A nanobody against a bacterial SirA family protein

Target sequence: MSKPKIIGPEQSWGARLERKWRSIPVARASAPRKVIDARGTFCPGPLMELIAAMKIAEVGDEIEVLSSDRGSASDIPEWIRKVGHELMSTSEQEGVWHVVVRKAK

Starting nanobody: QVQLQESGGGLVAAGGSLRLSCAASGNTFNIIIMGWYRQAPGKERELVASIVDDEFTSYADSVKGRFTISRDNAKNTVYLAMASLKPEDTAVYYCAAREIKFTGNTIEGNGGFDYWGQGTQVTVSS

This is the structural model for those sequences.
Amino acid sequence: MSKPKIIGPEQSWGARLERKWRSIPVARASAPRKVIDARGTFCPGPLMELIAAMKIAEVGDEIEVLSSDRGSASDIPEWIRKVGHELMSTSEQEGVWHVVVRKAK
Amino acid sequence: QVQLQESGGGLVAAGGSLRLSCAASGNTFNIIIMGWYRQAPGKERELVASIVDDEFTSYADSVKGRFTISRDNAKNTVYLAMASLKPEDTAVYYCAAREIKFTGNTIEGNGGFDYWGQGTQVTVSS
């Protein structure tokens, strides 16, 4: 019965850091923005999570992607521009990139 | 709640082509990210290709230009077209799928896959 378990998430594209950054709450008092916590994953993982989230988000939703991979600061804006969504901001704080986008269509 | 079934594996000569299929069944509503992994004897499992919906694709460097992932959302089926096959492509190939949903306002984007197939053997003879 161990064969199905060897296929589990431990061999994913992402890092095994899922609890490290998740326990630190975002201290924000702003609007109820959707958040993708992709800290601890590698390119193109954060972008893939965003693309997938866009399929279930509603037009007008603001989505903040948290990434510890510097490639996200270029890959996400590039994809947003190509597809025609809105890039609202890109910033970096303590090794975490915050890319905020808005679903336009 | 989601089952993945691979098919299309087999024996093929070097330089040949093969097409793998993975059909997803069950509660597939939020299965948006799918991918293919492979594991050769004595080696760690490695991600070969991934696809988001039927649009965004990503490939391991070792297969770029030779492998193509695609998806038919109407059939909930993902494909891996393999061309210019080499003996080093010999492995068990696994289909994997990730469920995406917001819990409250958050997606935990750890990059893990939630569902796995049983695997299909690809053997490339020299």
């Amino acid at each position: 019965m161990s064969k199905p378990k060897i296929i589990g998430p431990e061999q994913s594209w992402g890092a095994r850091l899922e609890r490290k950054w998740r326990s630190i709450p975002v201290a924000r008092a702003s609007a109820p923005r959707k958040v993708i916590d992709a800290r601890g994953t590698f390119c193109p993982g954060p972008l893939m999570e965003l693309i997938a989230a866009m399929k279930i988000a509603e037009v007008g939703d603001e989505i903040e992607v948290l990434s510890s991979d510097r490639g996200s600061a270029s890959d996400i804006p590039e994809w947003i521009r190509k597809v025609g969504h809105e890039l609202m901001s890109t910033s970096e704080q303590e090794g975490v990139w915050h890319v905020v986008v808005r679903k336009a269509k | 709640q989601v089952q993945l079934q691979e098919s299309g594996g087999g024996l093929v000569a070097a330089g040949g082509s093969l097409r793998l299929s993975c059909a997803a069944s069950g509660n597939t509503f939020n299965i948006i990210i799918m991918g293919w992994y492979r594991q050769a004897p004595g080696k760690e499992r490695e991600l070969v290709a991934s696809i988001v919906d039927d649009e965004f694709t990503s490939y391991a460097d070792s297969v770029k230009g030779r492998f193509t992932i695609s998806r038919d959302n109407a059939k909930n089926t993902v494909y891996l077209a393999m061309a210019s096959l080499k003996p080093e492509d010999t492995a068990v190939y696994y289909c994997a799928a990730r469920e995406i949903k917001f819990t409250g306002n958050t997606i935990e984007g750890n990059g893990g896959f939630d569902y796995w197939g049983q695997g299909t053997q690809v053997t490339v003879s020299s």

Residues are numbered sequentially along each chain, without an antibody numbering scheme. The site combines a helical face of the target with a neighbouring strand. Nanobody CDR1 and CDR2 cover the target's Met48, Ile51 and Ala52 and form salt bridges to its Lys55. CDR3 hydrogen-bonds, backbone to backbone, with target Val35 and Asp37, and its Arg98 pairs with target Glu49.

All structures and binding changes here come from a prediction model, and none is measured. Each mutant is built on and compared with the template, the best design so far. Mutations are always in the nanobody.

Phe102→Leu + Gly111→Ser leaves predicted affinity about the same. Phe102 lies against the target's Lys34 and Ile56, and the smaller leucine keeps only Lys34. Ser111 gives up the glycine's marginal contacts, while CDR3 Asn110 gains hydrogen bonds to target Asp37 and Arg39, perhaps offsetting the lost packing. The starting design remains the template.

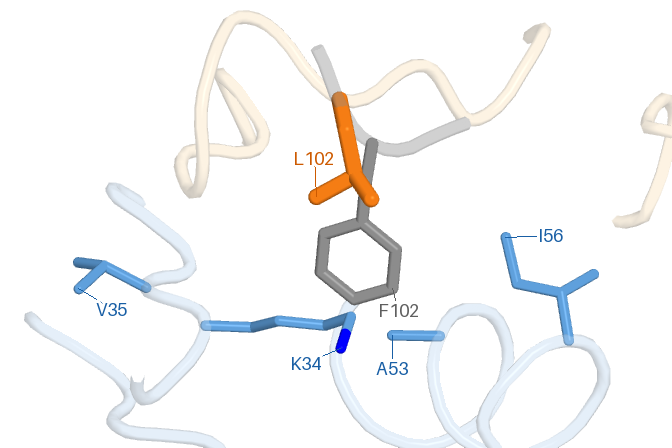
Phe102→Leu by target Lys34, Val35, Ala53 and Ile56, with the old side chain gray, the new one orange and target residues blue. These views use one predicted model apiece and draw its polar contacts as dashes; the text follows the consensus of the predictions, so the two can differ.

Phe102→Asn comes out behind in the prediction. The amide hydrogen-bonds to target Lys34 but abandons Ile56, and nanobody Ile107 loses its contact with target Ala53. A polar bond seems a poor trade for nonpolar bulk here.

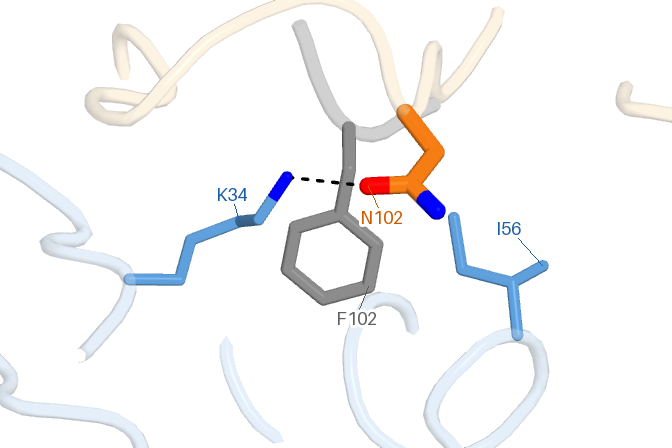
Phe102→Asn near target Lys34 and Ile56, with the old binder overlaid on the new pose.

Asp53→Leu + Asn105→Pro + Gly109→Asp + Gly111→Asn is expected to reduce affinity sharply, and the model cannot place the nanobody reliably. Leucine cannot keep the salt bridge to target Lys55, proline has no backbone NH to offer the strand at Val35, and Asp109 would bring negative charge toward target Asp37. Any of these could contribute.

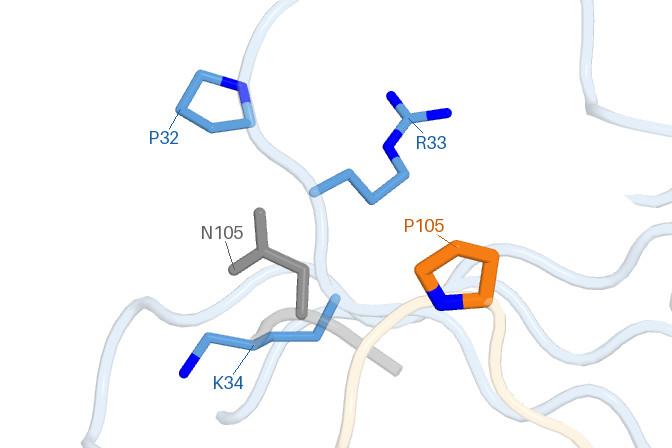
Asn105→Pro by target Pro32, Arg33 and Lys34, with the mutant overlaid on the earlier pose.

Ser50→Lys + Asn105→Ile underperforms in silico. Lys50 still meets target Met48, and Ile105 keeps the backbone bond to Val35 but loses the asparagine's contact with Lys34. The nanobody repositions and its Ile33 leaves Met48, possibly because a long, charged lysine fits awkwardly beside that hydrophobic patch.

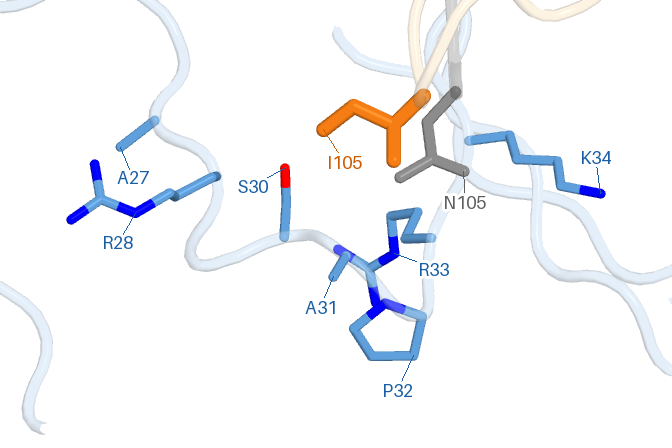
Asn105→Ile beside target Ala27, Arg28 and Ser30 through Lys34.

With Gly111→Pro, predicted affinity falls. Neither residue does more than graze the target, but the docking changes: nanobody Ile33 trades target Met48 for Pro44, which CDR2 Phe56 releases. Proline's rigid backbone probably reshapes CDR3, with consequences across the interface.

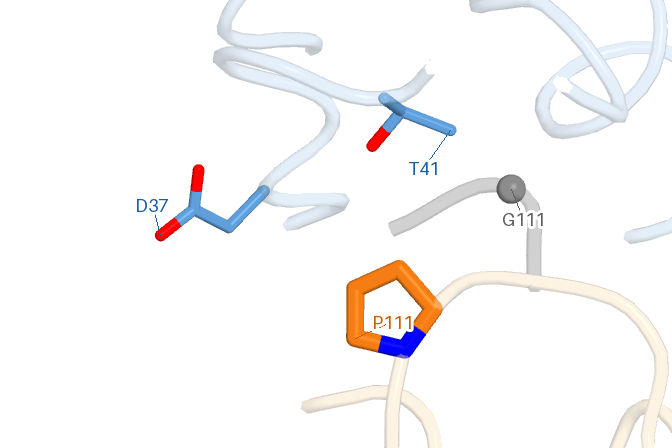
Gly111→Pro near target Asp37 and Thr41, with the old binder overlaid on the new pose.

Val52→Ile + Asn105→Val + Ile107→Ser + Gly111→Leu comes out far behind in the prediction, with no dependable binding geometry. In the template, Val52 nestles among target Met48, Ile51 and Ala52, and Ile107 covers Ile36 and Ala53. Crowding the first patch while stripping the second could be responsible, though the mutations cannot be separated.

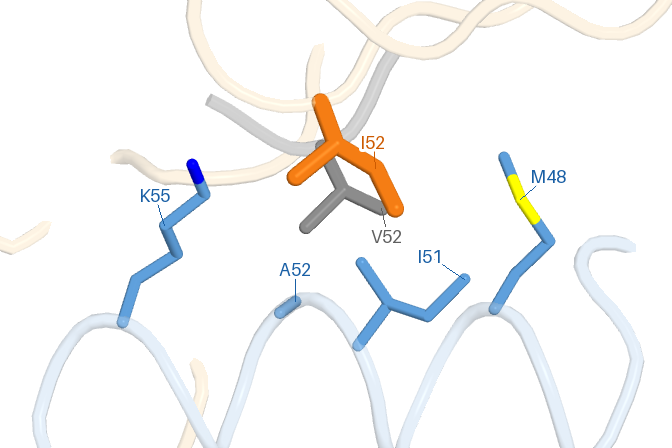
Val52→Ile among target Met48, Ile51, Ala52 and Lys55.

Phe102→Ser + Asn105→Ala + Gly109→Asn + Gly111→Ser is expected to be a much weaker binder. The nanobody sits differently, and all the new residues merely brush the target. Packing against its Lys34 and Ile56 fades, as do the backbone bonds from positions 105 and 109 to Val35 and Asp37. CDR3 appears to have lost much of its hold on the strand.

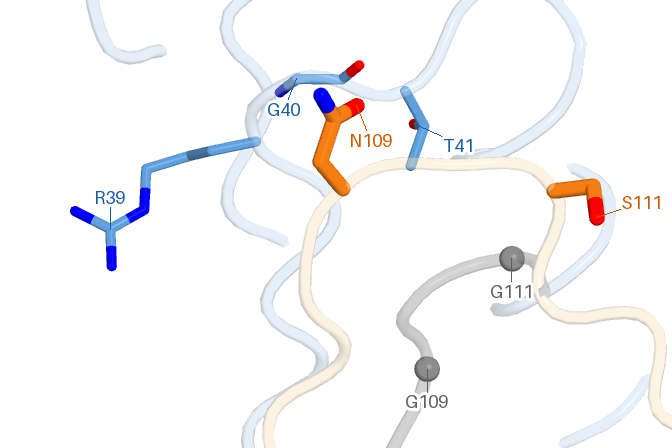
Gly109→Asn + Gly111→Ser near target Arg39, Gly40 and Thr41, with the old binder overlaid on the new pose.

Ile107→Asn is expected to reduce affinity. Asparagine retains the backbone bond to target Val35 and the contact with Ile36, but it no longer reaches Ala53, and the backbone pairing with Asp37 gives way to a side-chain bond. As the nanobody moves, its Phe56 leaves target Pro44 and Leu47. Position 107 seems to need hydrophobic bulk between strand and helix.

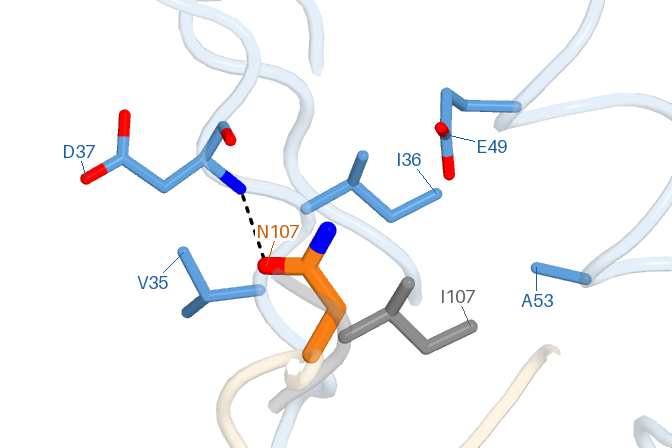
Ile107→Asn with target Val35, Ile36, Asp37, Glu49 and Ala53.

Predicted affinity drops steeply with Ile33→Arg + Ser58→Glu. Arg33 keeps target Met48 and gains a salt bridge to Glu49, but loses Ala52. Glu58 settles against target Pro44 and Met48, while nanobody Phe56 loses Pro44. Burying charges on this largely nonpolar surface probably costs more than the salt bridge returns.

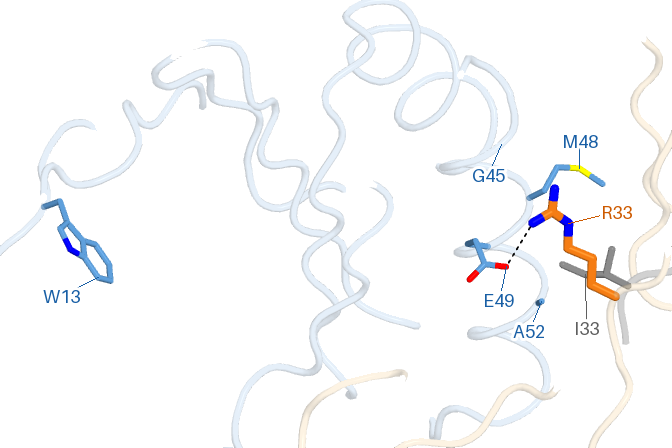
Ile33→Arg with target Trp13, Gly45, Met48, Glu49 and Ala52.

Asn105→Trp underperforms the template in silico. The backbone bond to target Val35 survives, while the side chain leaves Lys34 for Arg28, Ala31 and Pro32. The contacts do not clearly explain the result, although that proline- and alanine-rich stretch may be too mobile to make a good seat for an indole.

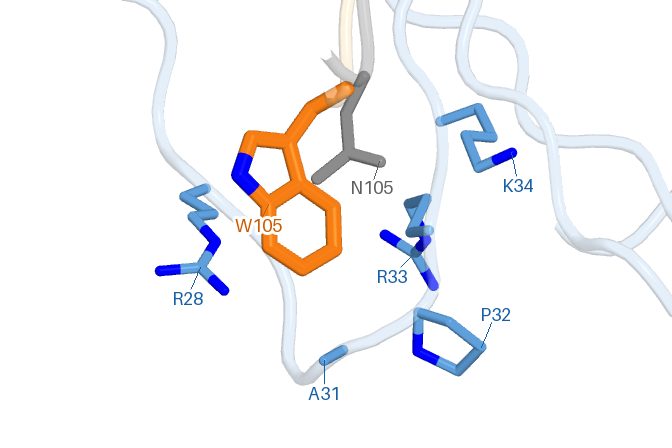
Asn105→Trp beside target Arg28, Ala31, Pro32, Arg33 and Lys34.

Ile32→Tyr + Asn110→Lys makes no real difference to predicted affinity. Tyrosine keeps the isoleucine's contacts with target Ala52 and Lys55 and adds Ile56, while Lys110, like the asparagine, only skims Asp37 and Thr41. Both positions appear to have room for larger side chains, and the template is unchanged.

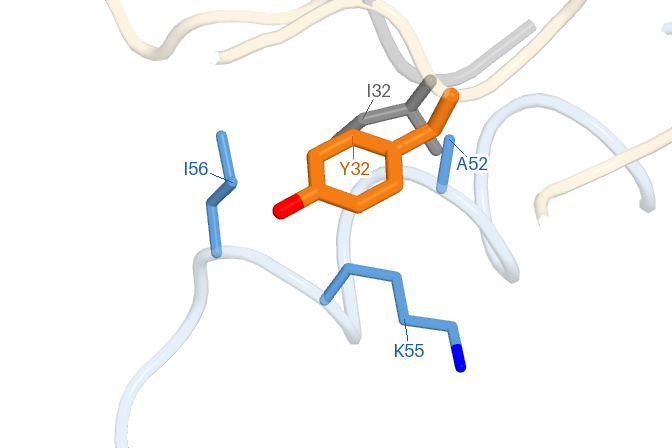
Ile32→Tyr against target Ala52, Lys55 and Ile56.

Asp53→Gly + Phe113→Trp performs on a par with the template in silico and is not retained. Glycine removes a salt bridge to target Lys55, and neither aromatic at 113 makes lasting contact. That bridge seems dispensable, perhaps because nanobody Glu55 also pairs with the lysine.

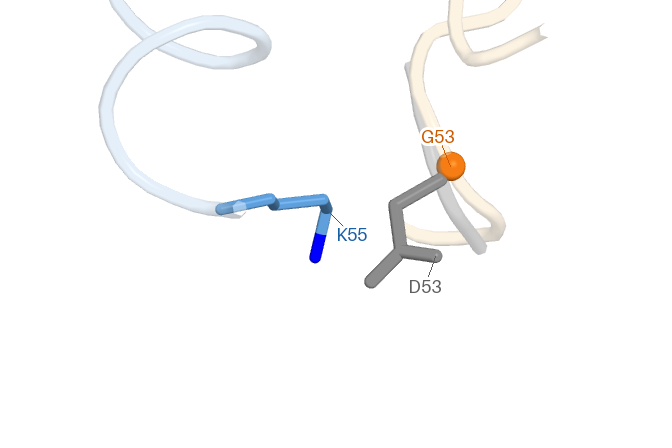
Asp53→Gly next to target Lys55.

Ile32→Met + Gly109→Met is expected to be a weaker binder. Met32 touches the same target residues as isoleucine did. Met109 keeps the backbone bond to target Asp37 and pushes in among Ile36, Ala38, Thr41, Gly45 and Glu49, while nanobody Asn105 and Ile107 lose Lys34 and Ala53, respectively. Filling this space may pry the rest of the loop loose.

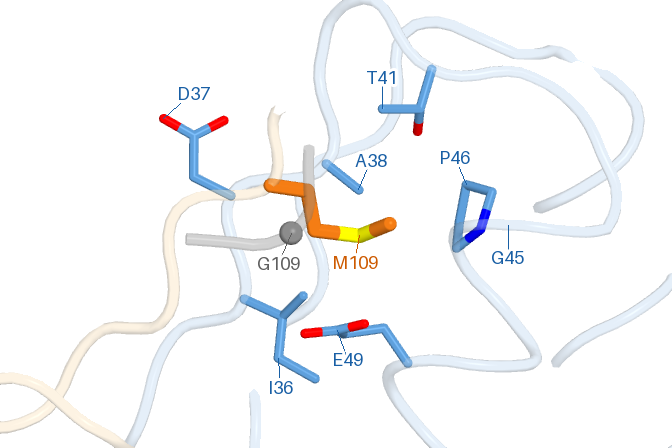
Gly109→Met among target Ile36, Asp37, Ala38, Thr41, Gly45, Pro46 and Glu49.

Ile33→Ser + Thr106→Asn underperforms badly in silico, and no trustworthy complex emerges. Thr106 has only a glancing contact with target Val35, whereas Ile33 covers Met48 and Ala52. Losing that hydrophobic cover is the likelier cause, consistent with the Arg33 mutant, though neither tests position 33 alone.

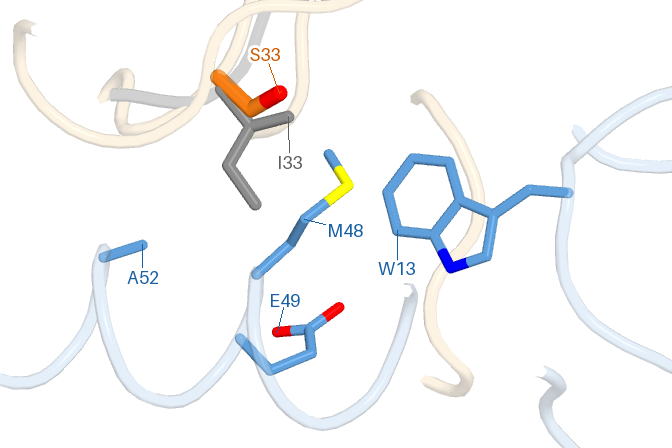
Ile33→Ser near target Trp13, Met48, Glu49 and Ala52, with the mutant overlaid on the earlier pose.

Phe102→Trp + Thr106→Tyr comes out ahead in the prediction and becomes the template. The pose adjusts, and the indole adds target Ile36, Ala53 and Ile63 to the phenylalanine's Lys34 and Ile56, apparently filling the hydrophobic pocket between strand and helix. Tyr106 lies along target Val35 and Asp37 and hydrogen-bonds to the latter, where threonine hardly made contact. Either or both could supply the gain.

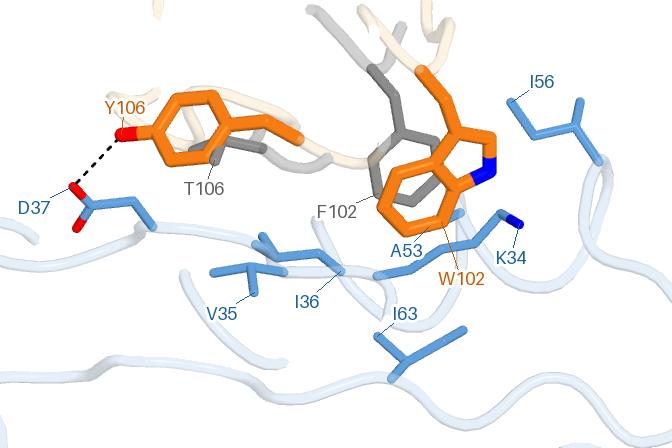
Phe102→Trp + Thr106→Tyr with target Lys34 through Asp37, Ala53, Ile56 and Ile63.

Glu108→Asp is expected to enhance affinity and is carried forward. In the current template Glu108 forms a salt bridge with target Arg22, and aspartate keeps it. The shorter side chain may draw the partners together: Tyr106 loses target Val35, but framework Glu44, Arg45 and Leu47 now reach the target's Arg16, Gln11 and Gly14, respectively.

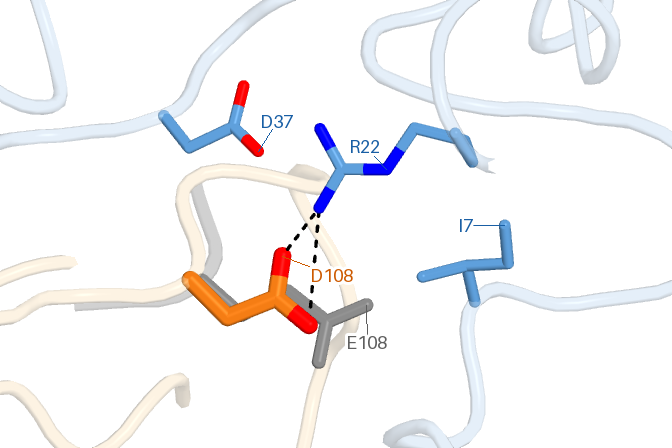
Glu108→Asp with target Ile7, Arg22 and Asp37.

Ile100→Val + Ile107→Trp comes out level in the prediction, so the template stays. Trp107 preserves the backbone bonds to the strand, spreads onto target Ala52 and Ile56, which the shortened Val100 largely vacates, and hydrogen-bonds to Glu49. Meanwhile nanobody Arg98 and Phe113 lose target Trp13, and Asp114 loses its salt bridge to target Lys5. Gains and losses may cancel.

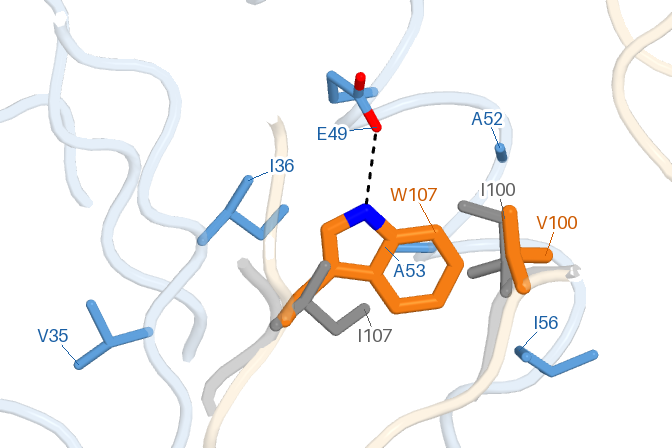
Ile107→Trp + Ile100→Val with target Val35, Ile36, Glu49, Ala52, Ala53 and Ile56.

With Gly109→Ser + Phe113→Trp, predicted affinity falls a long way. Ser109 keeps the backbone bond to target Asp37, touches Ala38 and hydrogen-bonds to Glu49. However, Trp113 loses the phenylalanine's contact with target Trp13, and the nanobody reorients, shedding its framework contacts with Gln11, Gly14 and Arg16. Trp113 was tolerated earlier, when that position made no contact, so either mutation could be the cause.

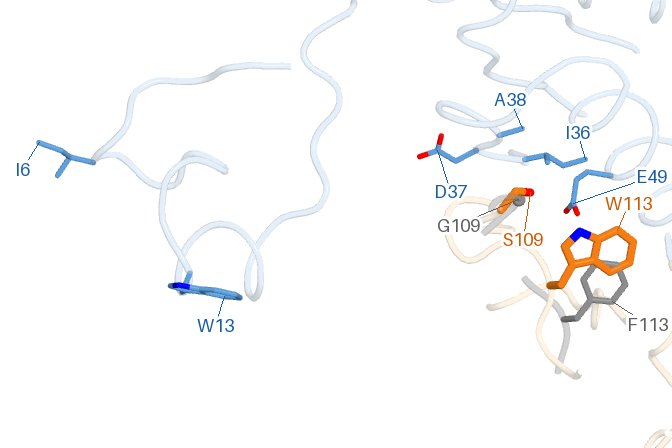
Gly109→Ser + Phe113→Trp with target Ile6, Trp13, Ile36, Asp37, Ala38 and Glu49.

Thr57→Ala + Glu99→Gln + Ile100→Val + Ile107→Trp outperforms the template in silico and replaces it. Trp107 again spans target Ile36, Ala52, Ala53 and Ile56 and bonds to Glu49 as Val100 withdraws. Nanobody Asn30 now meets target Ile56, and Ser58 meets Pro44 and Met48. Since Val100 and Trp107 by themselves were neutral, the gain seems to require Ala57, Gln99 or both. Neither position makes steady target contact before or after, so the effect is presumably indirect, perhaps through loop shape or the removed charge.

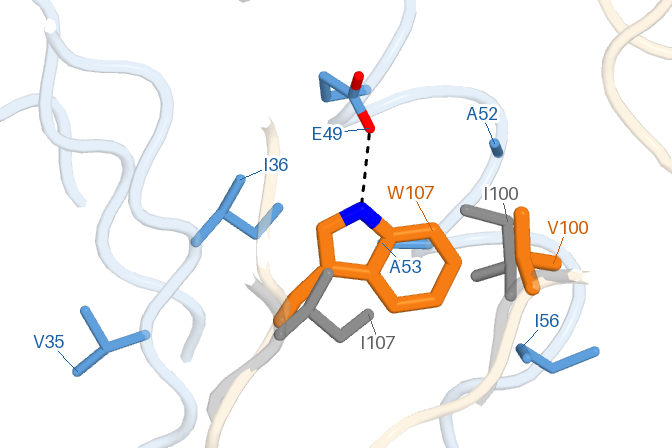
Ile107→Trp + Ile100→Val against target Val35, Ile36, Glu49, Ala52, Ala53 and Ile56.

This mutant is the best overall, with a confidently modelled interface, and is predicted to bind far better than the start. It carries Thr57→Ala + Glu99→Gln + Ile100→Val + Phe102→Trp + Thr106→Tyr + Ile107→Trp + Glu108→Asp.

Final nanobody: QVQLQESGGGLVAAGGSLRLSCAASGNTFNIIIMGWYRQAPGKERELVASIVDDEFASYADSVKGRFTISRDNAKNTVYLAMASLKPEDTAVYYCAARQVKWTGNYWDGNGGFDYWGQGTQVTVSS

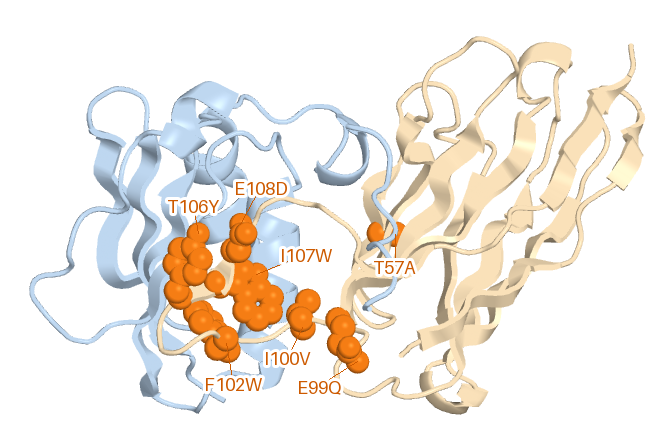
The final complex, with the target pale blue, the nanobody pale orange and side chains that differ from the start as orange spheres.

For this target, the predictions favor a CDR3 that pairs with the strand at Val35 and Asp37, through the backbone of nanobody residues 105, 107 and 109, and fills the space between strand and helix with large hydrophobic side chains. The best combination has tryptophan at 102 and 107, tyrosine at 106 over target Asp37, and aspartate rather than glutamate at 108 facing target Arg22. On the helix, nanobody Ile33, Val52 and Phe56 supply nonpolar cover for the target's Met48, Ile51 and Ala52. Arg98 pairs with target Glu49, while the bridge from Asp53 to target Lys55 appears optional.

The predictions disfavor small polar residues at 102 and 107, proline at 111, and charged or polar residues at 33. Asn105 and Gly109 look best left alone, since every mutant altering either falls behind, though nearly always alongside other mutations. New contacts are no guarantee of higher predicted affinity, especially when they come at the expense of existing packing.